User: The target is MurD, a bacterial ligase of cell wall synthesis: MERIRGVDGVLFVNDSKATNAEAAAPALAAYPRIRWIVGGQAKTRELGETAKSLSHVVKAYTIGEAGPMFAALLGEAGVDVAECETLEKATKCAAEDSQAGDTILLSPAAASFDQFKDFEDRGDAFKRLVGEL
The starting binder is a nanobody: QVQLQESGGGLVQAGGSLRLSCAASGSISSLNNIGWYRQAPGKLRELVAAILIGDITSYADSVKGRFTISRDNAKNTVYLQMNSLKAEDTAVYYCNALQRRSGKTYDYWGQGTQVTVSS

A model of the two together, with the target as the first chain:
């Protein structure tokens, strides 16, 4: 997990290395008010260990090929969801929705290959997008 | 619908202590991620302390070792014990909680209580 220091009292966290639910779960457990960017290329239709921390999620912003799958699973679990398709739109929408004290978390629980070269490329894109806010 | 009411603020000398209370109008056991936030003059609101799922506590680095968050479900109250207070702790302190009910997330904020730390 990489803390990208905040803009207007909002903390941005880059956890792009989280390419499955087990890898994403620790970040979801760590923060009390999460705007969760989730999605990419997923092998299985499940929330896994992330399901244990959904009470921390104020709203989810789904991206990538698995975006519709995560939107369905999270909607069934009662999480507010915005289907954003791309990381750029998700970052912008999450920032626009946010208030001071929120955490905008890129912890995708999915591989990055549908839209990026690798998870490092996805993380670098997120950091650039946050810098342009 | 839940209402949160903060109390226990006031004027205190540096090095002193205060205990803030956040009383809920409904059952606190149905609330999630109950936390304290603060807004200092000229600054944006920031997290101070929270009770996370599994009753795990989380603290801002600036207050670790000095502040303790706790709750009493029987009294429907969350507390913030503030020790070794510093001038930079001067702020309005807000209570916040989330509630997931009927497939929706409700976000509740209190009105705030002023804490002023004098040197």
């Amino acid at each position: 997990m990489e803390r990208i220091r905040g803009v207007d009292g909002v903390l941005f966290v880059n956890d792009s290395k989280a390419t499955n639910a087990e890898a994403a779960a620790p970040a979801l457990a760590a923060y009390p008010r999460i705007r969760w960017i989730v999605g990419g290329q997923a092998k299985t239709r499940e929330l896994g260990e992330t399901a244990k921390s959904l009470s921390h999620v104020v709203k989810a912003y789904t991206i990538g090929e698995a975006g519709p799958m995560f939107a369905a699973l999270l909607g069934e679990a009662g999480v507010d969801v915005a289907e954003c398709e791309t990381l750029e739109k998700a970052t912008k929408c999450a920032a626009e929705d946010s208030q001071a004290g929120d955490t905008i978390l890129l912890s995708p629980a999915a591989a990055s290959f549908d839209q990026f070269k690798d998870f490092e490329d996805r993380g670098d894109a997120f950091k650039r997008l946050v810098g342009e806010l | 619908q839940v209402q949160l009411q903060e109390s226990g603020g006031g004027l205190v000398q540096a090095g002193g202590s205060l205990r803030l209370s956040c009383a809920a109008s409904g059952s606190i056991s149905s609330l999630n991620n109950i936390g304290w936030y603060r807004q200092a003059p000229g600054k944006l609101r920031e997290l101070v302390a929270a009770i996370l799922i599994g009753d795990i506590t989380s603290y801002a680095d600036s207050v670790k070792g000095r502040f303790t968050i706790s709750r009493d479900n029987a009294k429907n109250t969350v507390y913030l014990q503030m020790n070794s207070l510093k001038a930079e702790d001067t702020a309005v302190y807000y209570c916040n909680a989330l509630q997931r009910r009927s497939g929706k997330t409700y976000d509740y904020w209190g009105q705030g209580t002023q804490v002023t730390v004098s040197s």
Where do they meet?

Expert: The nanobody covers a patch of helices and loops around target P32, R33, H56 and G78, using its CDRs and part of its framework. Numbering is sequential along each chain, not by an antibody scheme. All structures and binding outcomes here are computed predictions, not measurements.

User: Take the best design so far as the reference. The first variant has L52→A and N96→K. Binder L52 rests against target P32 and H56, and binder N96 hydrogen-bonds to target R33. Say whether the pair raises binding.

Expert: It doesn't; predicted binding falls sharply, and the binder cannot be placed with confidence. Alanine probably gives up hydrophobic contact, while lysine would bring a positive charge beside target R33. Either could be responsible.

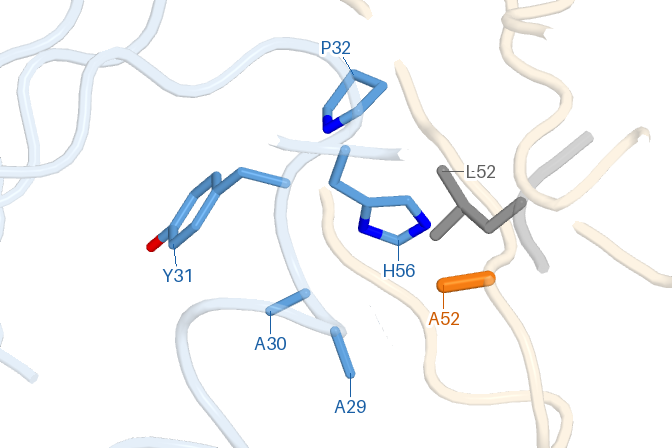
L52→A is shown near target P32 and H56, with the old side chain gray, the new one orange and target residues blue. These views use one predicted model apiece and draw its polar contacts as dashes; the discussion ignores those that don't recur across predictions.

User: Binder N33 touches target P32 and H56 and hydrogen-bonds to the proline's backbone. After N33→Y, with N96→E beside target R33, does binding go down?

Expert: Yes, it is predicted to drop steeply, leaving no reliable pose. Glutamate could in principle pair with target R33, so perhaps the tyrosine is too bulky, or position 96 needs asparagine's shorter reach.

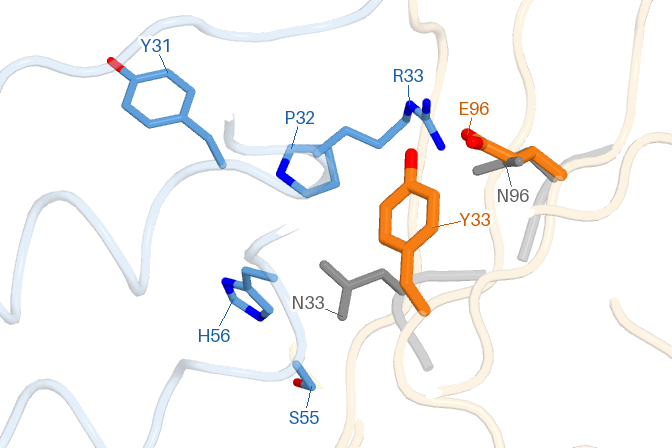
N33→Y and N96→E are laid onto the reference pose near target P32, R33 and H56.

User: Binder G54 and S58, in CDR2, make no steady target contact. Are G54→R and S58→V deleterious?

Expert: No, they are predicted to be highly advantageous, and this variant becomes the reference. Binder R54 lies against target K52 despite their like charges, and binder V58 grazes target A30. These contacts do not readily explain so large a gain.

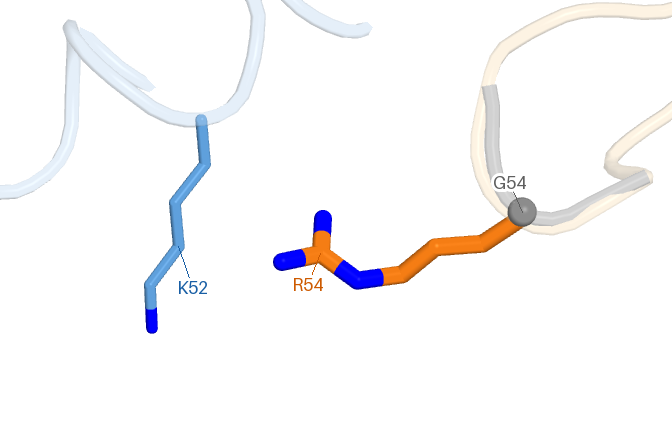
G54→R is shown with target K52.

User: Say whether L31→I, N33→V and I53→V hurt or help. Binder L31 has no steady contact. Binder N33 now hydrogen-bonds to target H56 and the backbone of target P32 and S55, while binder I53 touches target H56 and bonds to it through its own backbone.

Expert: They help predicted binding, and all three carry forward. Binder I31 still lacks a steady contact, V53 keeps isoleucine's interactions, and V33 trades the hydrogen bonds for packing against target S55 and H56. Binder L52 gains target Y31, binder L98 gains target R33, and binder R100 bonds to the target backbone at A77 instead of L54 and V57. A compact nonpolar residue may suit position 33, though its effect is not isolated.

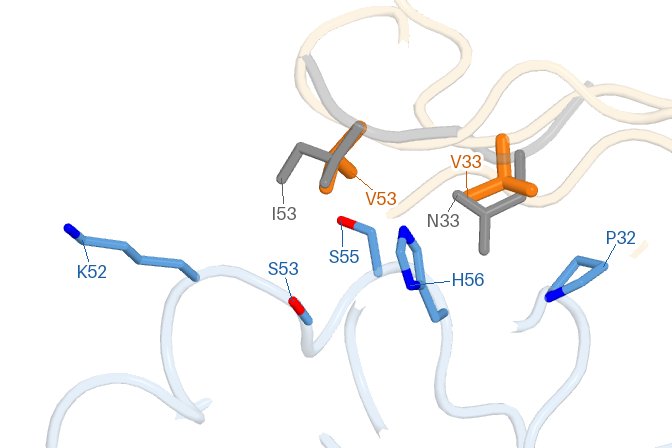
N33→V and I53→V are shown near target P32, S55 and H56.

User: Binder L98 sits against target R33 and V58, while binder G103 and K104 brush target G78. If the reference acquires L98→Y, G103→N and K104→Y, which way would binding move?

Expert: Far downward, by prediction. Binder Y98 contacts target V57 and V58 and bonds to the former's backbone, but neither it nor binder N96 now packs against target R33. Binder N103 still brushes target G78, and binder Y104 has no steady contact. Looser packing around target R33 may contribute, and a new salt bridge from binder D61 to target R3 does not rescue the variant.

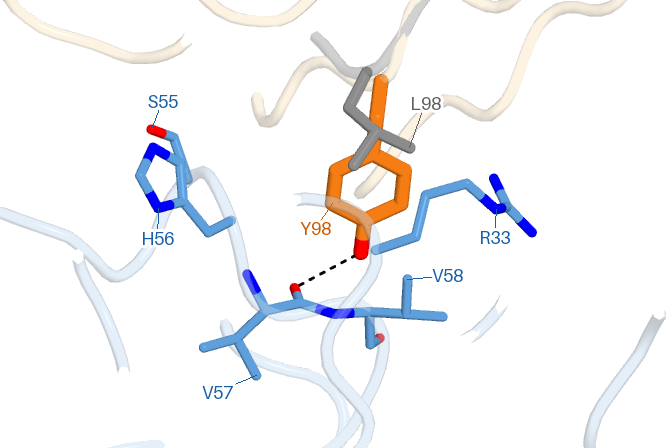
L98→Y is shown near target R33, V57 and V58.

User: Binder R100 lies along target L54, S55 and G78 and bonds to the backbone of target A77. Binder D107 forms a salt bridge with target R33. Do R100→V and D107→F compromise binding?

Expert: Yes, severely in the prediction, with no dependable pose. Valine cannot supply arginine's reach or side-chain hydrogen bonds, and phenylalanine cannot form a salt bridge, so two polar anchors probably vanish together.

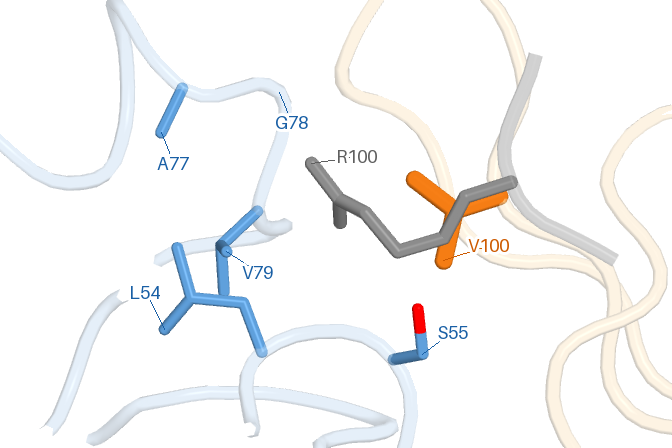
R100→V is laid onto the reference pose near target L54, S55, A77 and G78.

User: Binder V33 contacts target S55 and H56, binder L52 contacts target A30, Y31, P32 and H56, and binder G103 skims target G78. Say whether V33→H, L52→I and G103→S raise binding.

Expert: They don't; expected binding is much lower, and no convincing complex emerges. Histidine may crowd position 33, as suspected for tyrosine. Isoleucine branches closer to the backbone than leucine and may also fit poorly.

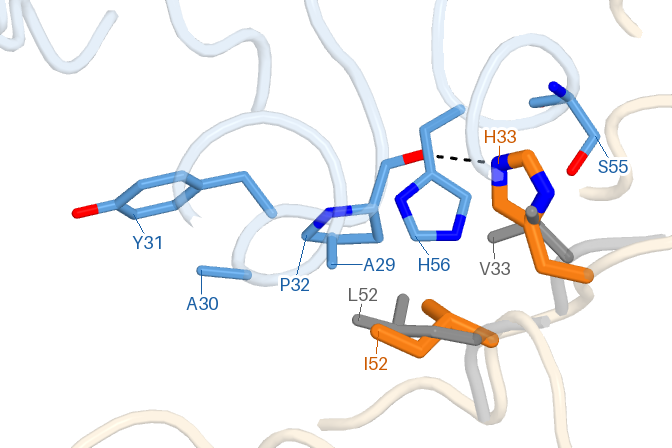
L52→I and V33→H are shown near target Y31, P32, S55 and H56.

User: After L98→R, G103→N and D107→Y, does binding go down? The old leucine touches target R33 and V58, the glycine skims target G78, and the aspartate pairs with target R33.

Expert: Yes, computed binding goes far down, and the pose is uncertain. Removing a negative partner of target R33 while adding a positive neighbor plausibly turns attraction into repulsion.

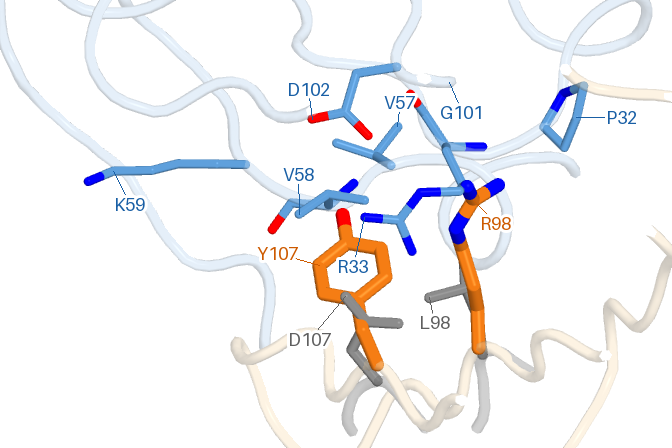
L98→R and D107→Y are laid onto the reference pose near target R33 and V58.

User: Binder S30 has no steady contact, V33 rests on target S55 and H56, and binder K104 grazes target G78. Are S30→G, V33→A and K104→R deleterious?

Expert: No, they are predicted to be advantageous, and all three enter the reference. Binder G30 has no steady contact, A33 only grazes target H56, and binder R104 lightly touches target G78 and D80. Binder L98 loses target R33, while binder R100 regains bonds to the target backbone at L54 and V57 in place of A77. The smaller alanine may let that arginine settle differently, but the other substitutions could contribute.

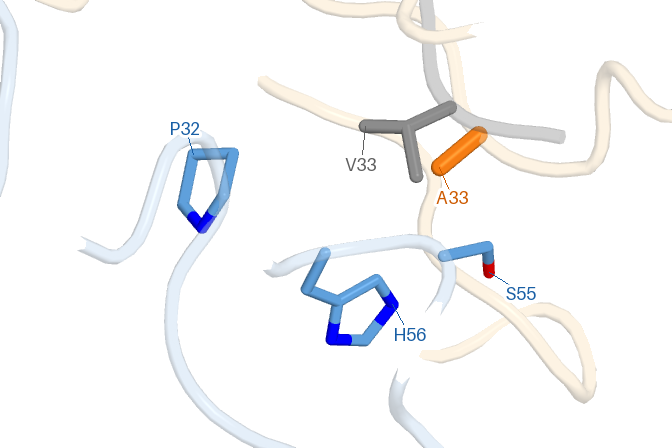
V33→A is shown near target P32, S55 and H56.

User: Say whether L98→R and R100→F hurt or help. Binder L98 contacts target V58. Binder R100 bonds to the target backbone at L54, V57 and G78 and lies against target G78 and V79.

Expert: They hurt predicted binding badly, leaving no trustworthy pose. Phenylalanine's ring cannot donate hydrogen bonds to backbone carbonyls, and arginine at 98 again puts positive charge near target R33. Both are plausible causes.

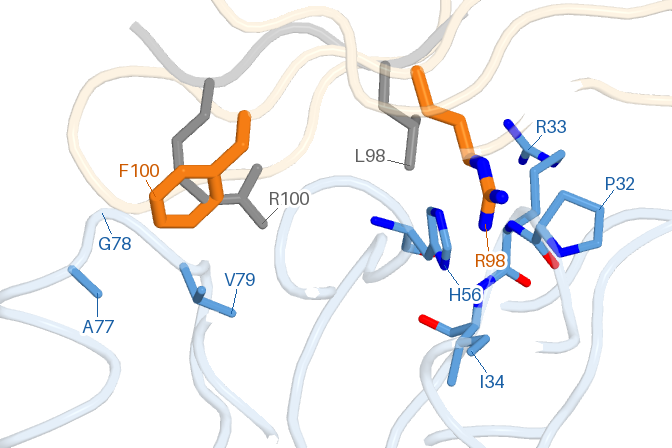
L98→R and R100→F are laid onto the reference pose near target R33, G78 and V79.

User: Binder N32 and A33 lightly touch target S55 and H56, respectively, and binder R100 holds the target backbone. With N32→K, A33→G and R100→K, where would binding move?

Expert: Steeply downward, the prediction says, with no settled pose. Lysine keeps the charge at 100 but lacks arginine's flat guanidinium group, which can bridge several carbonyls. That may matter, as may added flexibility at 33 or the new charge at 32.

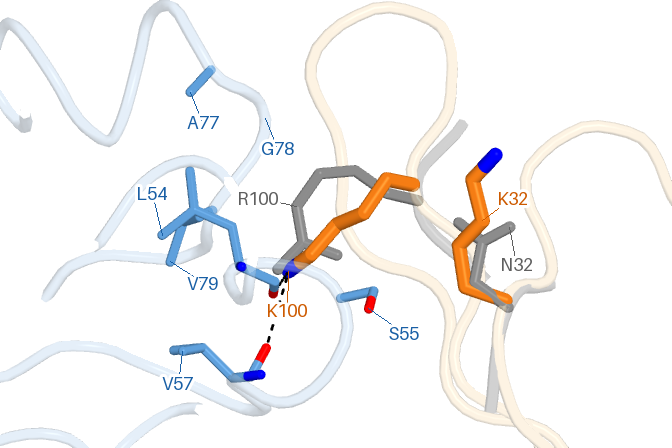
R100→K and N32→K are shown near target L54, S55, V57 and G78.

User: Do R54→Y, R104→P and D107→N compromise binding? Binder R54 is near target K52, binder R104 brushes target G78 and D80, and binder D107 pairs with target R33.

Expert: Yes, modelled binding suffers greatly, and the binder has no reliable placement. Asparagine resembles aspartate but lacks its charge, so the lost salt bridge is a suspect. Proline could also distort CDR3, and tyrosine may undo whatever arginine offers at 54.

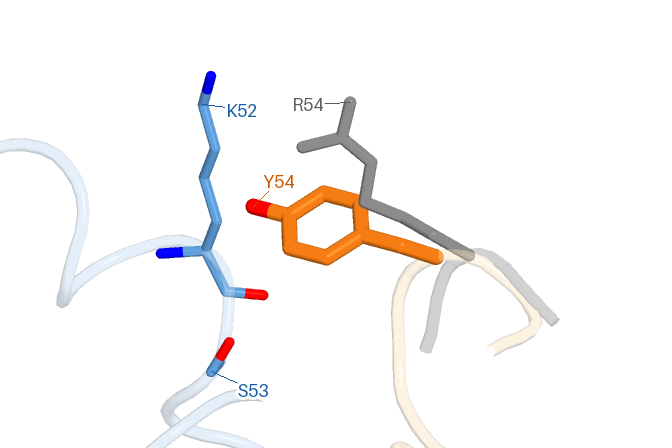
R54→Y is laid onto the reference pose near target K52 and S53.

User: Binder I56 grazes target A29, binder R100 bonds to the target backbone, and binder T105 skims target V57, V58 and G78 through D80. Say whether I56→P, R100→H and T105→V raise binding.

Expert: They don't; they lower predicted binding greatly. Binder H100 touches target S55 and keeps only the backbone bond to target V57. Binder V105 packs against target V58 and D80, but binder P56 has no steady contact, and binder L52 and V53 lose packing with target Y31 and H56, respectively. Histidine is probably too short, and proline may disturb CDR2.

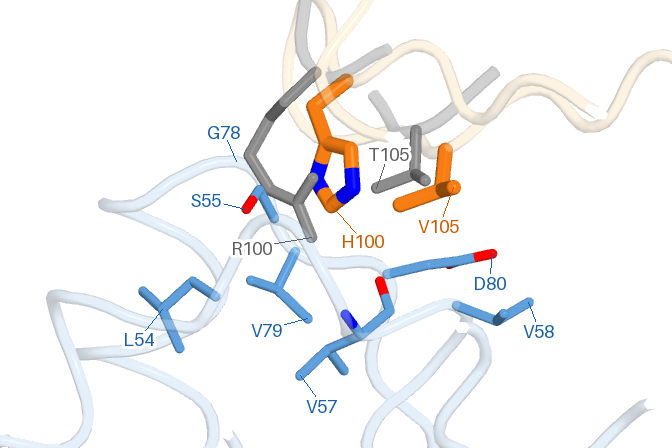
R100→H and T105→V are shown near target S55, V57, V58 and D80.

User: After V53→Y, N96→Y and R100→I, does binding go down? The old residues hold target H56, target R33 and the target backbone, respectively.

Expert: Yes, a large fall is predicted, without a credible pose. Isoleucine cannot replace arginine's hydrogen bonds, and either tyrosine may crowd the interface.

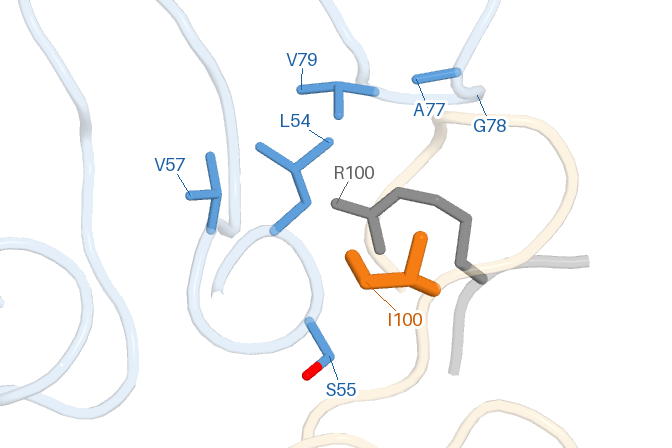
R100→I is laid onto the reference pose near target L54, V57 and G78.

User: Binder G103, R104 and T105 make only glancing contacts around target G78. Are G103→Q, R104→Q and T105→V deleterious?

Expert: Yes, strongly so in the prediction. The new residues still only skim that area. Packing against target R33 shifts from binder N96 to L98, and binder R100 loses its backbone bonds to target L54 and V57. This stretch of CDR3 may therefore help position the arginine.

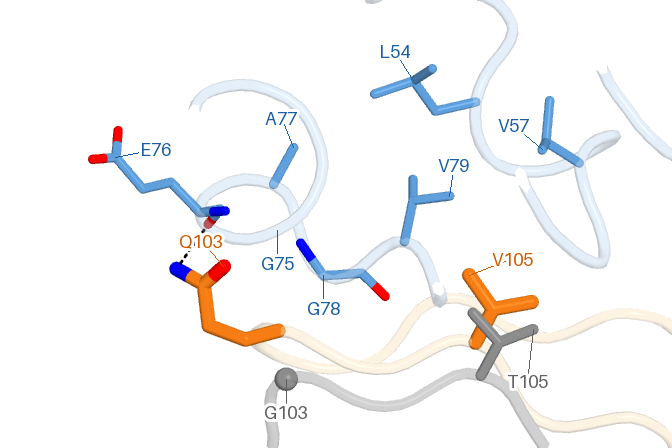
T105→V and G103→Q are shown near target L54, V57, E76 and G78.

User: Which design is best overall, and what does this target want?

Expert: The best carries S30→G, L31→I, N33→A, I53→V, G54→R, S58→V and K104→R. Its interface is confidently modelled, and its predicted binding is far better than the start's: QVQLQESGGGLVQAGGSLRLSCAASGSISGINAIGWYRQAPGKLRELVAAILVRDITVYADSVKGRFTISRDNAKNTVYLQMNSLKAEDTAVYYCNALQRRSGRTYDYWGQGTQVTVSS

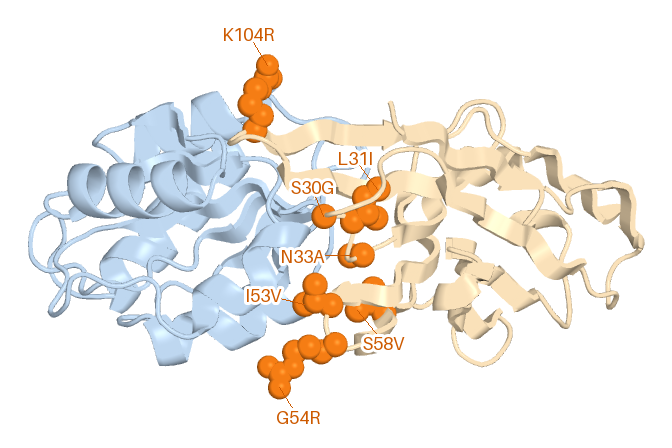
The final complex is shown with the target pale blue, the binder pale orange and side chains that differ from the start as orange spheres.

The predictions favor arginine at binder position 100, reaching the target backbone at L54, V57 and G78. Around target R33, they favor the binder's negative D107, small polar N96, and aromatic Y37 and W109. Nonpolar binder L47, A50 and L52 cover target P32, binder V53 meets target H56, and binder L98 meets target V58. In the framework, binder L44 rests on target D8 and G9, and binder R45 bonds to target Q99 and A100.

They also favor alanine or valine at binder position 33, and binder R54 with V58. They argue against rings at 33, longer side chains at 96, arginine or tyrosine at 98, replacing R100, removing the charge at 107, and rewriting 103 through 105 together. Since every variant combines substitutions, these preferences for single positions remain inferences.